# Side-chain replacements in a minibinder for a calcineurin-like phosphoesterase domain

The target, a calcineurin-like phosphoesterase domain-containing protein from the TACK group: MYLAVIIKNRFLFVHGGISDKIDNADKLINPSRAIELDILWSDPFNGVGERVNLKRGGVGVEFGMNITKKVCEKLGVLKIIRSHEPRKARNGPFFEHENRIVTVNSTSLYGGIPFVLNLNPYKSDEFKVILLKRNS

The starting design, a 67-residue minibinder: MKKKKVIVDLKDFEEGKPLIVRLKDDDGDDLLVIIYAKDGKLLILFDADEELSDSEREDIIEKIKKQ

Computed backbone of the complex, before any changes:
């Protein structure tokens, strides 16, 4: 199992999120325990800076828009694609932090439908959605 | 699958062959990330391991190929 996947110069894929500790790609290859927890448990918030993620029991951080921008620049990626908040993406992808974060839904457990996200890796704000209907 | 294969280049995607990566979620369970390159686009699916059967996943991949 991996914590993250990078499509070079385009996208970062994680479950939860990021933190200010992630200042180069080696931090994803050989993460500290603290970075591992940040990747698994962190959530974006509408603000600046970084704070303890109280809604997750103090595990990981809530990271603001400036942290997202900095980490994207350090990793050379345009967008971070993550899960962890299925209710936010119940009806499709949820974009935030000036289109640098997209939350997707990976489960039907919270009343949403999993979907395929079709991204243009060269035009980061161009996307389509393919909703998945489970056969019964 | 190679350990520590964290970085993938767009040029290394093989047409007709999805990249399937097992990520870790916050409970330590599998989260599948399925990435398929077609016509200059990336088709991306996050799948919690217990949501889709192998047959359902294959059907989705076939639908993706037709996009």
């Amino acid at each position: 199992m991996y914590l993250a996947v990078i499509i070079k110069n385009r996208f970062l894929f994680v479950h939860g999120g990021i933190s200010d500790k992630i200042d180069n790609a080696d931090k994803l290859i050989n993460p500290s325990r603290a970075i591992e927890l940040d990747i698994l448990w962190s959530d974006p918030f509408n603000g600046v800076g970084e704070r303890v993620n109280l809604k997750r029991g103090g595990v990981g951080v809530e990271f603001g828009m400036n942290i997202t921008k900095k980490v994207c620049e350090k990793l050379g990626v345009l967008k971070i694609i993550r899960s962890h908040e299925p209710r936010k993406a119940r009806n499709g992808p949820f974009f935030e932090h000036e289109n640098r974060i997209v939350t997707v839904n990976s489960t039907s457990l919270y009343g949403g439908i999993p979907f395929v996200l079709n991204l243009n890796p060269y035009k980061s704000d161009e996307f389509k959605v393919i909703l998945l209907k489970r056969n019964s | 699958m190679k350990k520590k294969k964290v970085i993938v280049d767009l040029k290394d995607f093989e047409e007709g062959k999805p990249l399937i990566v097992r990520l870790k979620d916050d409970d330590g369970d599998d989260l599948l990330v399925i990435i398929y390159a077609k016509d200059g686009k990336l088709l991306i699916l996050f799948d919690a391991d217990e949501e889709l059967s192998d047959s359902e996943r294959e059907d989705i991949i076939e639908k993706i190929k037709k996009q």

The site is broad and built largely from target strands. The binder's first, second and fourth strands form backbone hydrogen bonds with target I6 and K8, Y2, and L117 and L119, respectively. Binder side chains cover a hydrophobic surface around target I7 and F13, while loops reach the more polar H15, H84 and R134.

All structures and binding effects described here are computed, not measured. Each round makes two replacements in the parent, the best design so far, and is compared with it.

Round 1. L45->M + E51->Y. Binder L45, in the fourth strand, rests on target V116 and L132. Binder E51, in the following loop, hydrogen-bonds to target T107 and S108 and forms a salt bridge with R134. The variant ranks level with the parent, which stays. M45 keeps both contacts and adds target P114, while Y51 hydrogen-bonds to target N105 and lies along S106 to S108, P114 and R134. The added packing may offset the lost salt bridge.

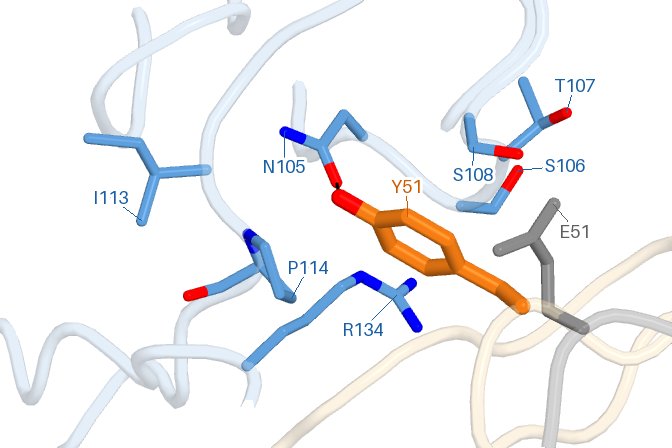
E51->Y near target N105, T107 and R134, with the old side chain gray, the new one orange and target residues blue. Dashes in these pictures mark polar contacts in a single prediction; the text goes by what most predictions agree on, which may be fewer bonds.

Round 2. I44->E + F46->S. Both sit in the binder's fourth strand, I44 against target F13 and L119, and F46 against target F13, I81, R82, S83, V104 and S106. Predicted affinity is far lower, and the pair is dropped. The variant cannot be placed on the target with confidence, so its contacts are unknown. Putting a charge on a hydrophobic surface and removing a large ring are both probably costly, though their shares cannot be separated.

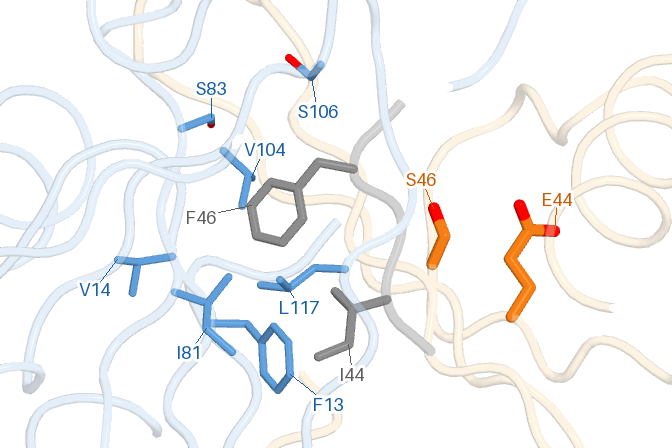
I44->E + F46->S near target F13, I81, V104 and L117, with the variant laid onto the parent's pose.

Round 3. L10->N + D26->P. Binder L10, in a loop, nestles among target I7, R10, P121 and Y122. Binder D26, in another loop, hydrogen-bonds to target H15 and H84 and touches L40 and W41. The variant ranks far worse and is discarded. N10 only grazes the target, while P26 stays near target H15, L40 and W41 without the hydrogen bonds. Binder K24 also loses its salt bridge to target E36. Asparagine may be too polar for leucine's place, or proline may distort its loop.

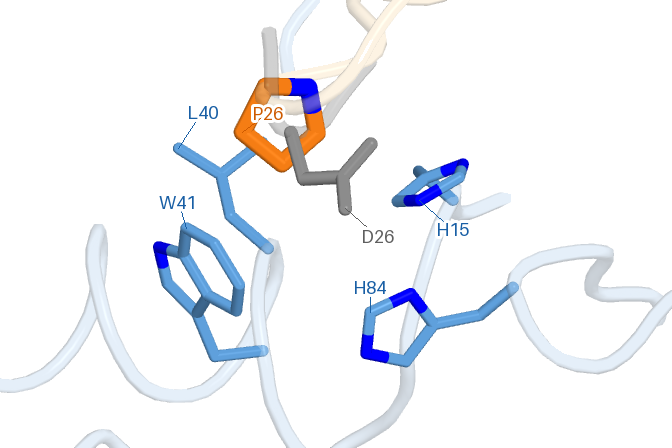
D26->P beside target H15, L40, W41 and H84.

Round 4. K4->I + L42->I. Binder K4, near the N-terminus, brushes target Y2 and I29. Binder L42, in the fourth strand, contacts target F11 and P121 and makes a backbone bond to L119. Predicted affinity is essentially unchanged, so the parent stands. I4 gains target A4, I6, L28 and I29, whereas I42 loses F11. Binder V6 and V8 also lose their backbone bonds to the target, so better packing may be paid for with poorer strand pairing.

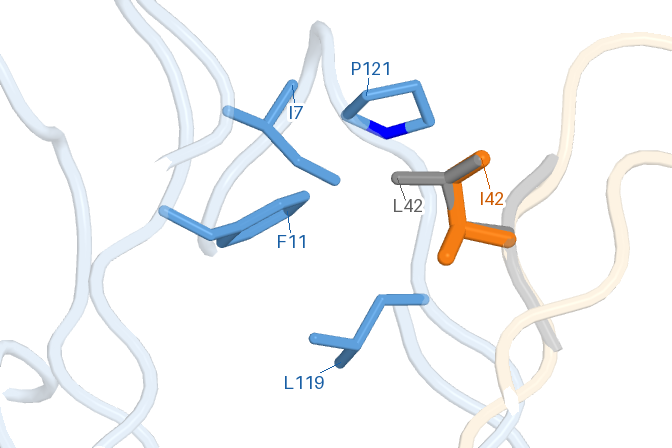
L42->I among target I7, F11, L119 and P121.

Round 5. K5->A + D29->Q. Binder K5, in the first strand, has only a faint contact with target Y2, as does D29, in the third strand, with target M1. The pair is predicted to strengthen binding, and this design becomes the parent. A5 settles against target A4, L28 and I29, and binder K4 gains a backbone bond to target L3. Q29 remains marginal. Removing the charged lysine plausibly lets the strand approach this hydrophobic patch, although neither replacement is tested alone.

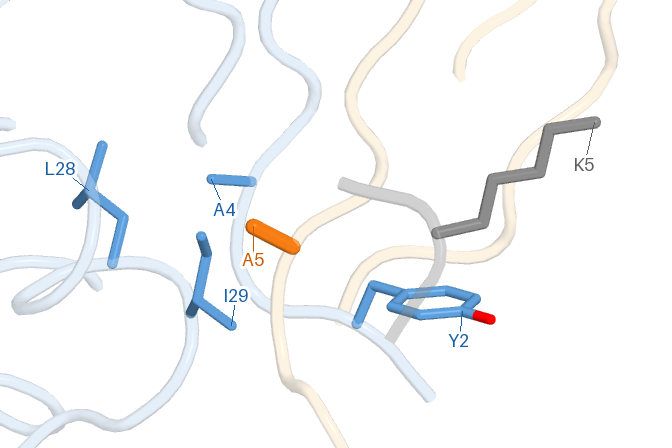
K5->A near target Y2, A4, L28 and I29, with the old binder laid onto the new pose.

Round 6. L43->A + K63->Q. Binder L43, in the fourth strand, leans on target V116 and N118, while K63, in the helix, has no lasting contact with the target. This variant ranks better and takes over as the parent. A43 only skims target V116 to N118, and Q63 lightly meets target L131 to K133. Binder L52 gains target R134, but two other contacts, with target L119 and P121, disappear. The contacts do not readily explain the improvement.

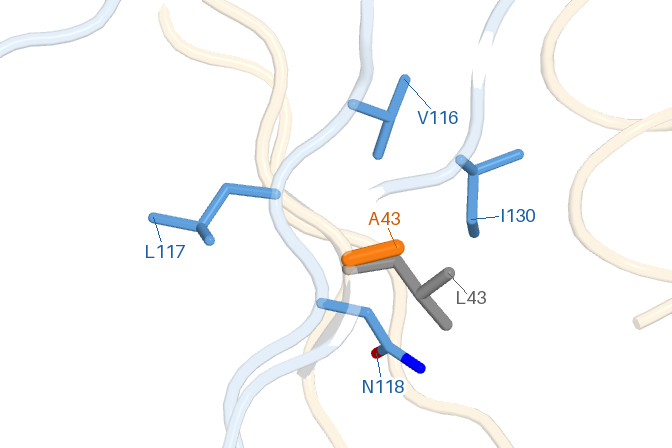
L43->A beside target V116, L117, N118 and I130.

Round 7. L10->V + I60->V. Binder L10 touches target I7, R10, P121 and Y122, and I60, in the helix, meets target L132. The ranking hardly moves, and the parent is kept. V10 holds on to target P121 and Y122 but loses I7 and R10, while V60 still reaches L132. Both positions seem to tolerate a slightly smaller hydrophobic side chain.

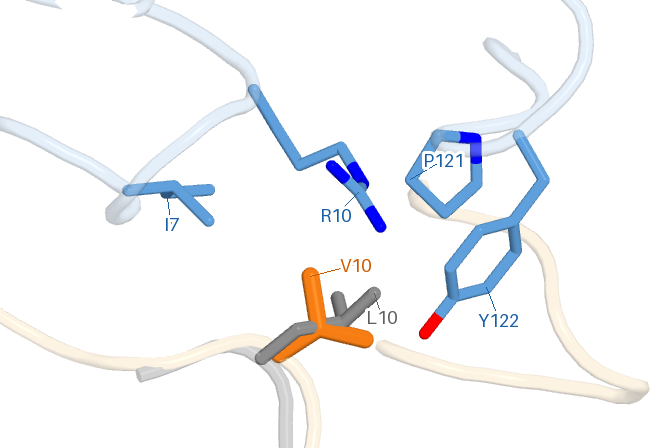
L10->V among target I7, R10, P121 and Y122.

Round 8. A5->Y + I35->Y. Binder A5 lies against target A4, L28 and I29, and I35, in the third strand, against target I7 and F13. Together the replacements are predicted to diminish binding greatly, and neither is retained. Y5 keeps alanine's partners, but Y35 has no persistent target contact. Binder K4 and I7 also lose interactions. Tyrosine may be too bulky for the space at position 35, and a ring at position 5 may additionally displace the first strand.

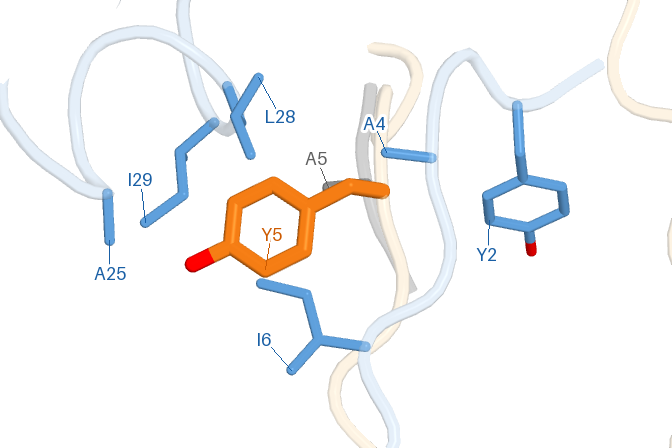
A5->Y near target A4, I6, L28 and I29.

Round 9. L31->R + L42->F. Binder L31, in the third strand, touches target H15, while L42 contacts target F11 and bonds to the L119 backbone. The variant ranks worse and is set aside. R31 loses hold of the target. F42 adds target I7, R10 and P121, but binder L10 loses P121 and Y122. The ring may simply be taking its neighbor's space, a reminder that one residue's new contacts need not be a net gain. The arginine could also be responsible.

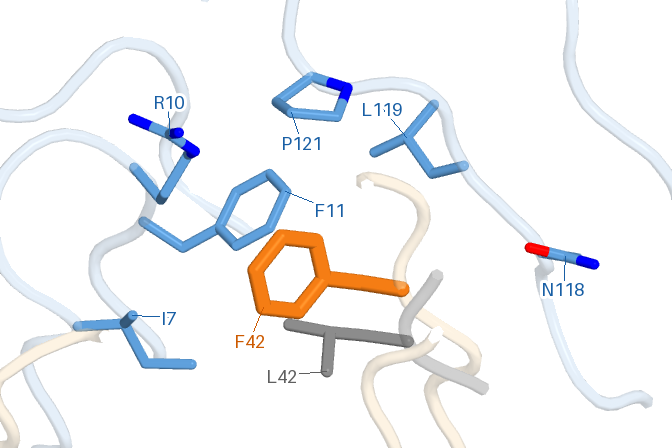
L42->F among target I7, R10, F11 and P121.

Round 10. L10->I + D59->P. Binder L10 contacts target I7, R10, P121 and Y122, whereas D59, in the helix, makes no regular target contact. Predicted affinity is lower, so the parent remains. I10 keeps only target P121, and P59 stays off the interface. Since valine, also branched near the backbone, was tolerated at position 10, proline disturbing the helix is the likelier cause, though isoleucine's poorer packing may contribute.

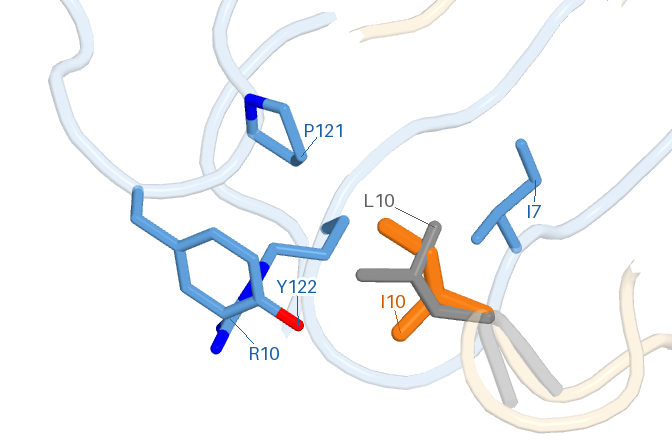
L10->I near target I7, R10, P121 and Y122.

Round 11. V8->F + L10->M. Binder V8, in the first strand, touches target I7 and makes backbone bonds to I6 and K8. L10 has the same four partners as before. The variant ranks about even with the parent and is not adopted. F8 preserves the backbone bonds and meets target V5 instead of I7, while M10 keeps every partner but Y122. Binder D9 loses a salt bridge to target K8. Preserved strand pairing and similar hydrophobic coverage probably account for the tie.

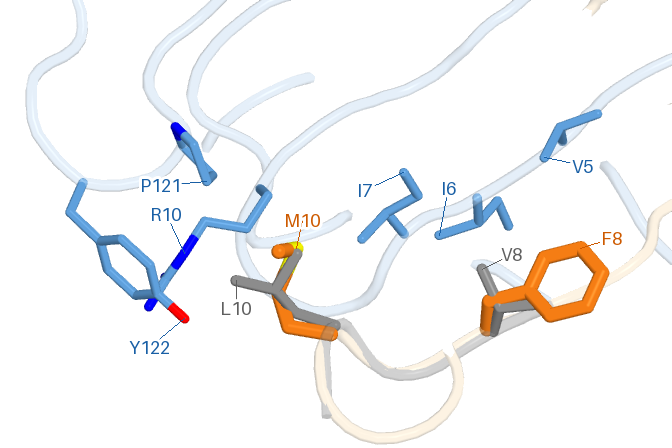
V8->F + L10->M near target V5, I7, R10 and P121.

Round 12. V6->L + D26->A. Binder V6, in the first strand, touches target Y2 and bonds to the backbone of A4 and I6. D26 hydrogen-bonds to target H15 and H84 and touches L40 and W41. No real change in binding is predicted, and the parent stays. L6 reproduces valine's contacts. A26 makes a backbone hydrogen bond to target H15 and still touches W41. The aspartate side chain thus looks dispensable, suggesting that its loss alone does not explain round 3.

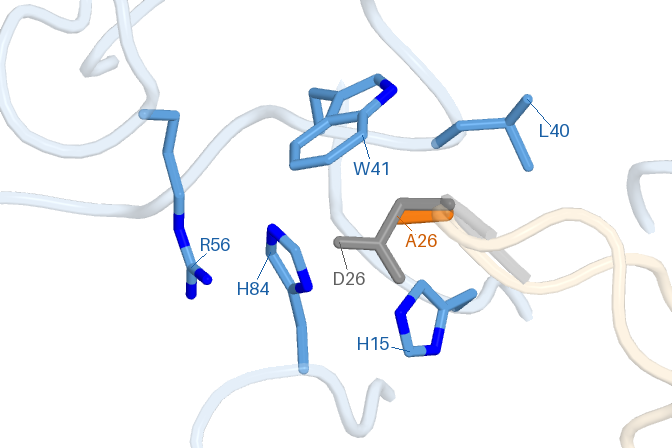
D26->A beside target H15, L40, W41 and H84.

Round 13. K24->M + L45->F. Binder K24, in the second strand, lies along target M1, L3 and L40 and forms a salt bridge with E36, but is also near the like-charged R33. L45 rests on target S106 and V116. Predicted affinity stays about the same, leaving the parent in place. M24 retains the packing and the backbone bond to target Y2, and F45 adds target L132. Methionine gives up both an attraction and a repulsion, which may roughly cancel.

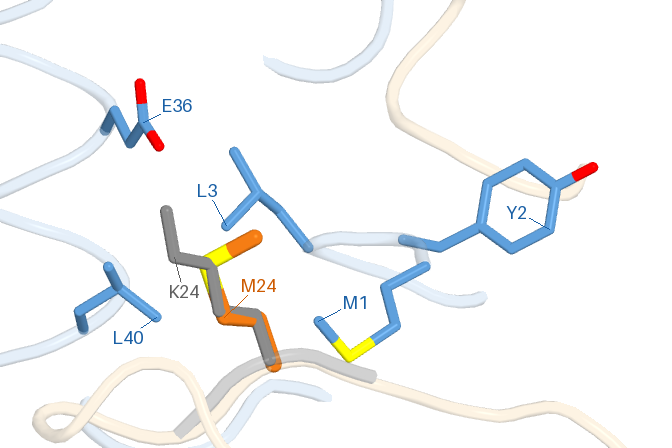
K24->M among target M1, L3, E36 and L40.

Round 14. E51->Y + I64->E. Binder E51 hydrogen-bonds to target T107 and pairs with R134, while I64, in the helix, sits against target V116. The pair is predicted to weaken binding and is rejected. Y51 now touches only target L132. E64 leaves V116 for target M1 and Y2, and binder I60 loses L132, suggesting that the helix has shifted. Because Y51 was tolerated in round 1, the charge at position 64 is the stronger suspect, although the parent differs.

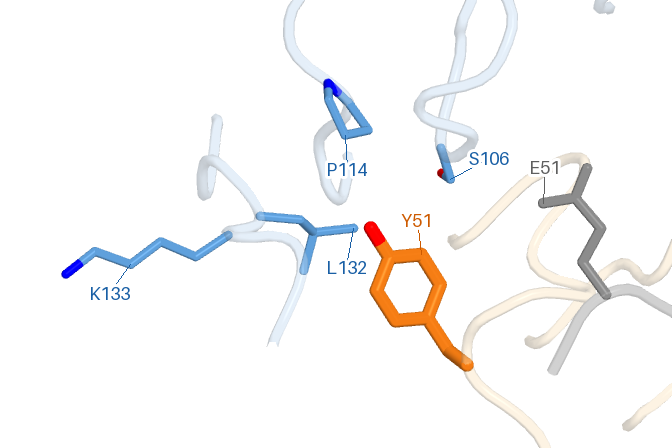
E51->Y near target S106, P114, L132 and K133, with the old binder laid onto the new pose.

Round 15. R22->Y + K41->S. Binder R22, in the second strand, makes a backbone bond to target Y2. K41, in the fourth, touches target N120 and forms a salt bridge with E126, close to the like-charged K128. The result ranks worse, and the parent is unchanged. Y22 keeps the backbone bond, but S41 makes only glancing contact with target N118, L119 and P121. Losing lysine's reach and salt bridge is a plausible cause, though an effect of Y22 cannot be excluded.

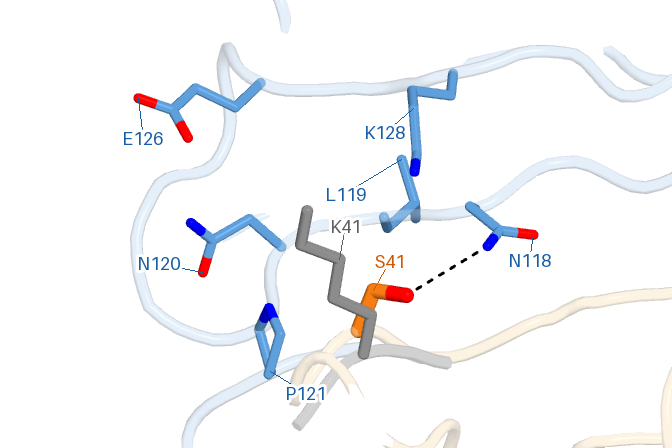
K41->S near target N118, N120, E126 and K128.

Round 16. D30->L + I35->Y. Both lie in the binder's third strand, where D30 just brushes target M1 and I35 contacts target I7 and F13. Predicted affinity is lower, and the variant is dropped. L30 gains target H15, but binder D26 loses packing with H15 and L40. Y35 again fails to engage the target. Two poorer designs with different accompanying replacements suggest that tyrosine fits badly at position 35.

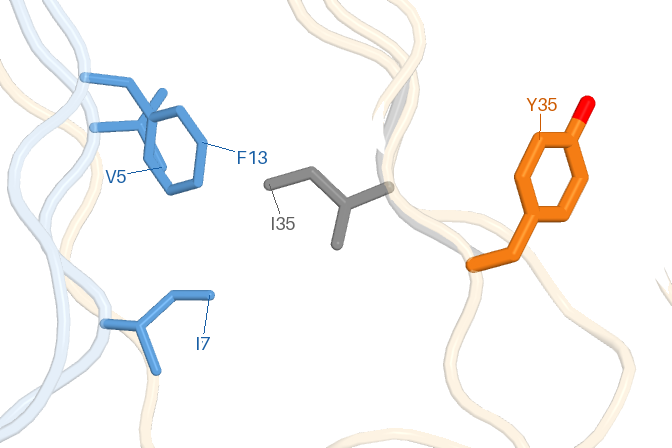
I35->Y near target V5, I7 and F13.

The best design overall comes from round 6 and carries K5->A + D29->Q + L43->A + K63->Q. It ranks far better than the starting design, and its interface is predicted with confidence.

Its sequence: MKKKAVIVDLKDFEEGKPLIVRLKDDDGQDLLVIIYAKDGKLAILFDADEELSDSEREDIIEQIKKQ

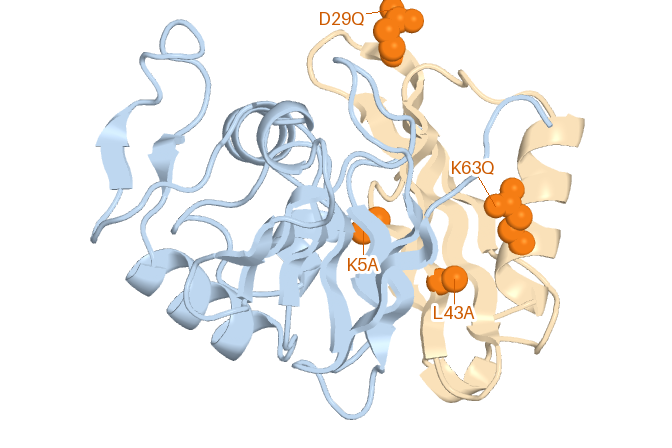
The whole final complex, with the target pale blue, the binder pale orange and side chains that differ from the start as orange spheres.

For this target, the predictions favor a binder that pairs its strands with the target's backbone and covers the surface around target I7 and F13 with hydrophobic side chains. Binder I44 and F46 appear central, together with an aliphatic residue such as isoleucine at 35. Position 10 accepts leucine, valine or methionine near target P121, and position 42 accepts leucine or isoleucine. The favored design has alanine at 5, facing target L28 and I29, and at 43, together with glutamine at 29 and 63. It also keeps K41 opposite target E126 and I64 against target V116. Positions 6, 8, 24, 26, 45 and 60 seem more forgiving.

The predictions disfavor polar or charged residues at the hydrophobic positions 10, 31, 44, 46 and 64, aromatic rings at 35 and perhaps 5 and 42, and proline at 26 or within the helix. Since every replacement came with a partner, these preferences remain inferences.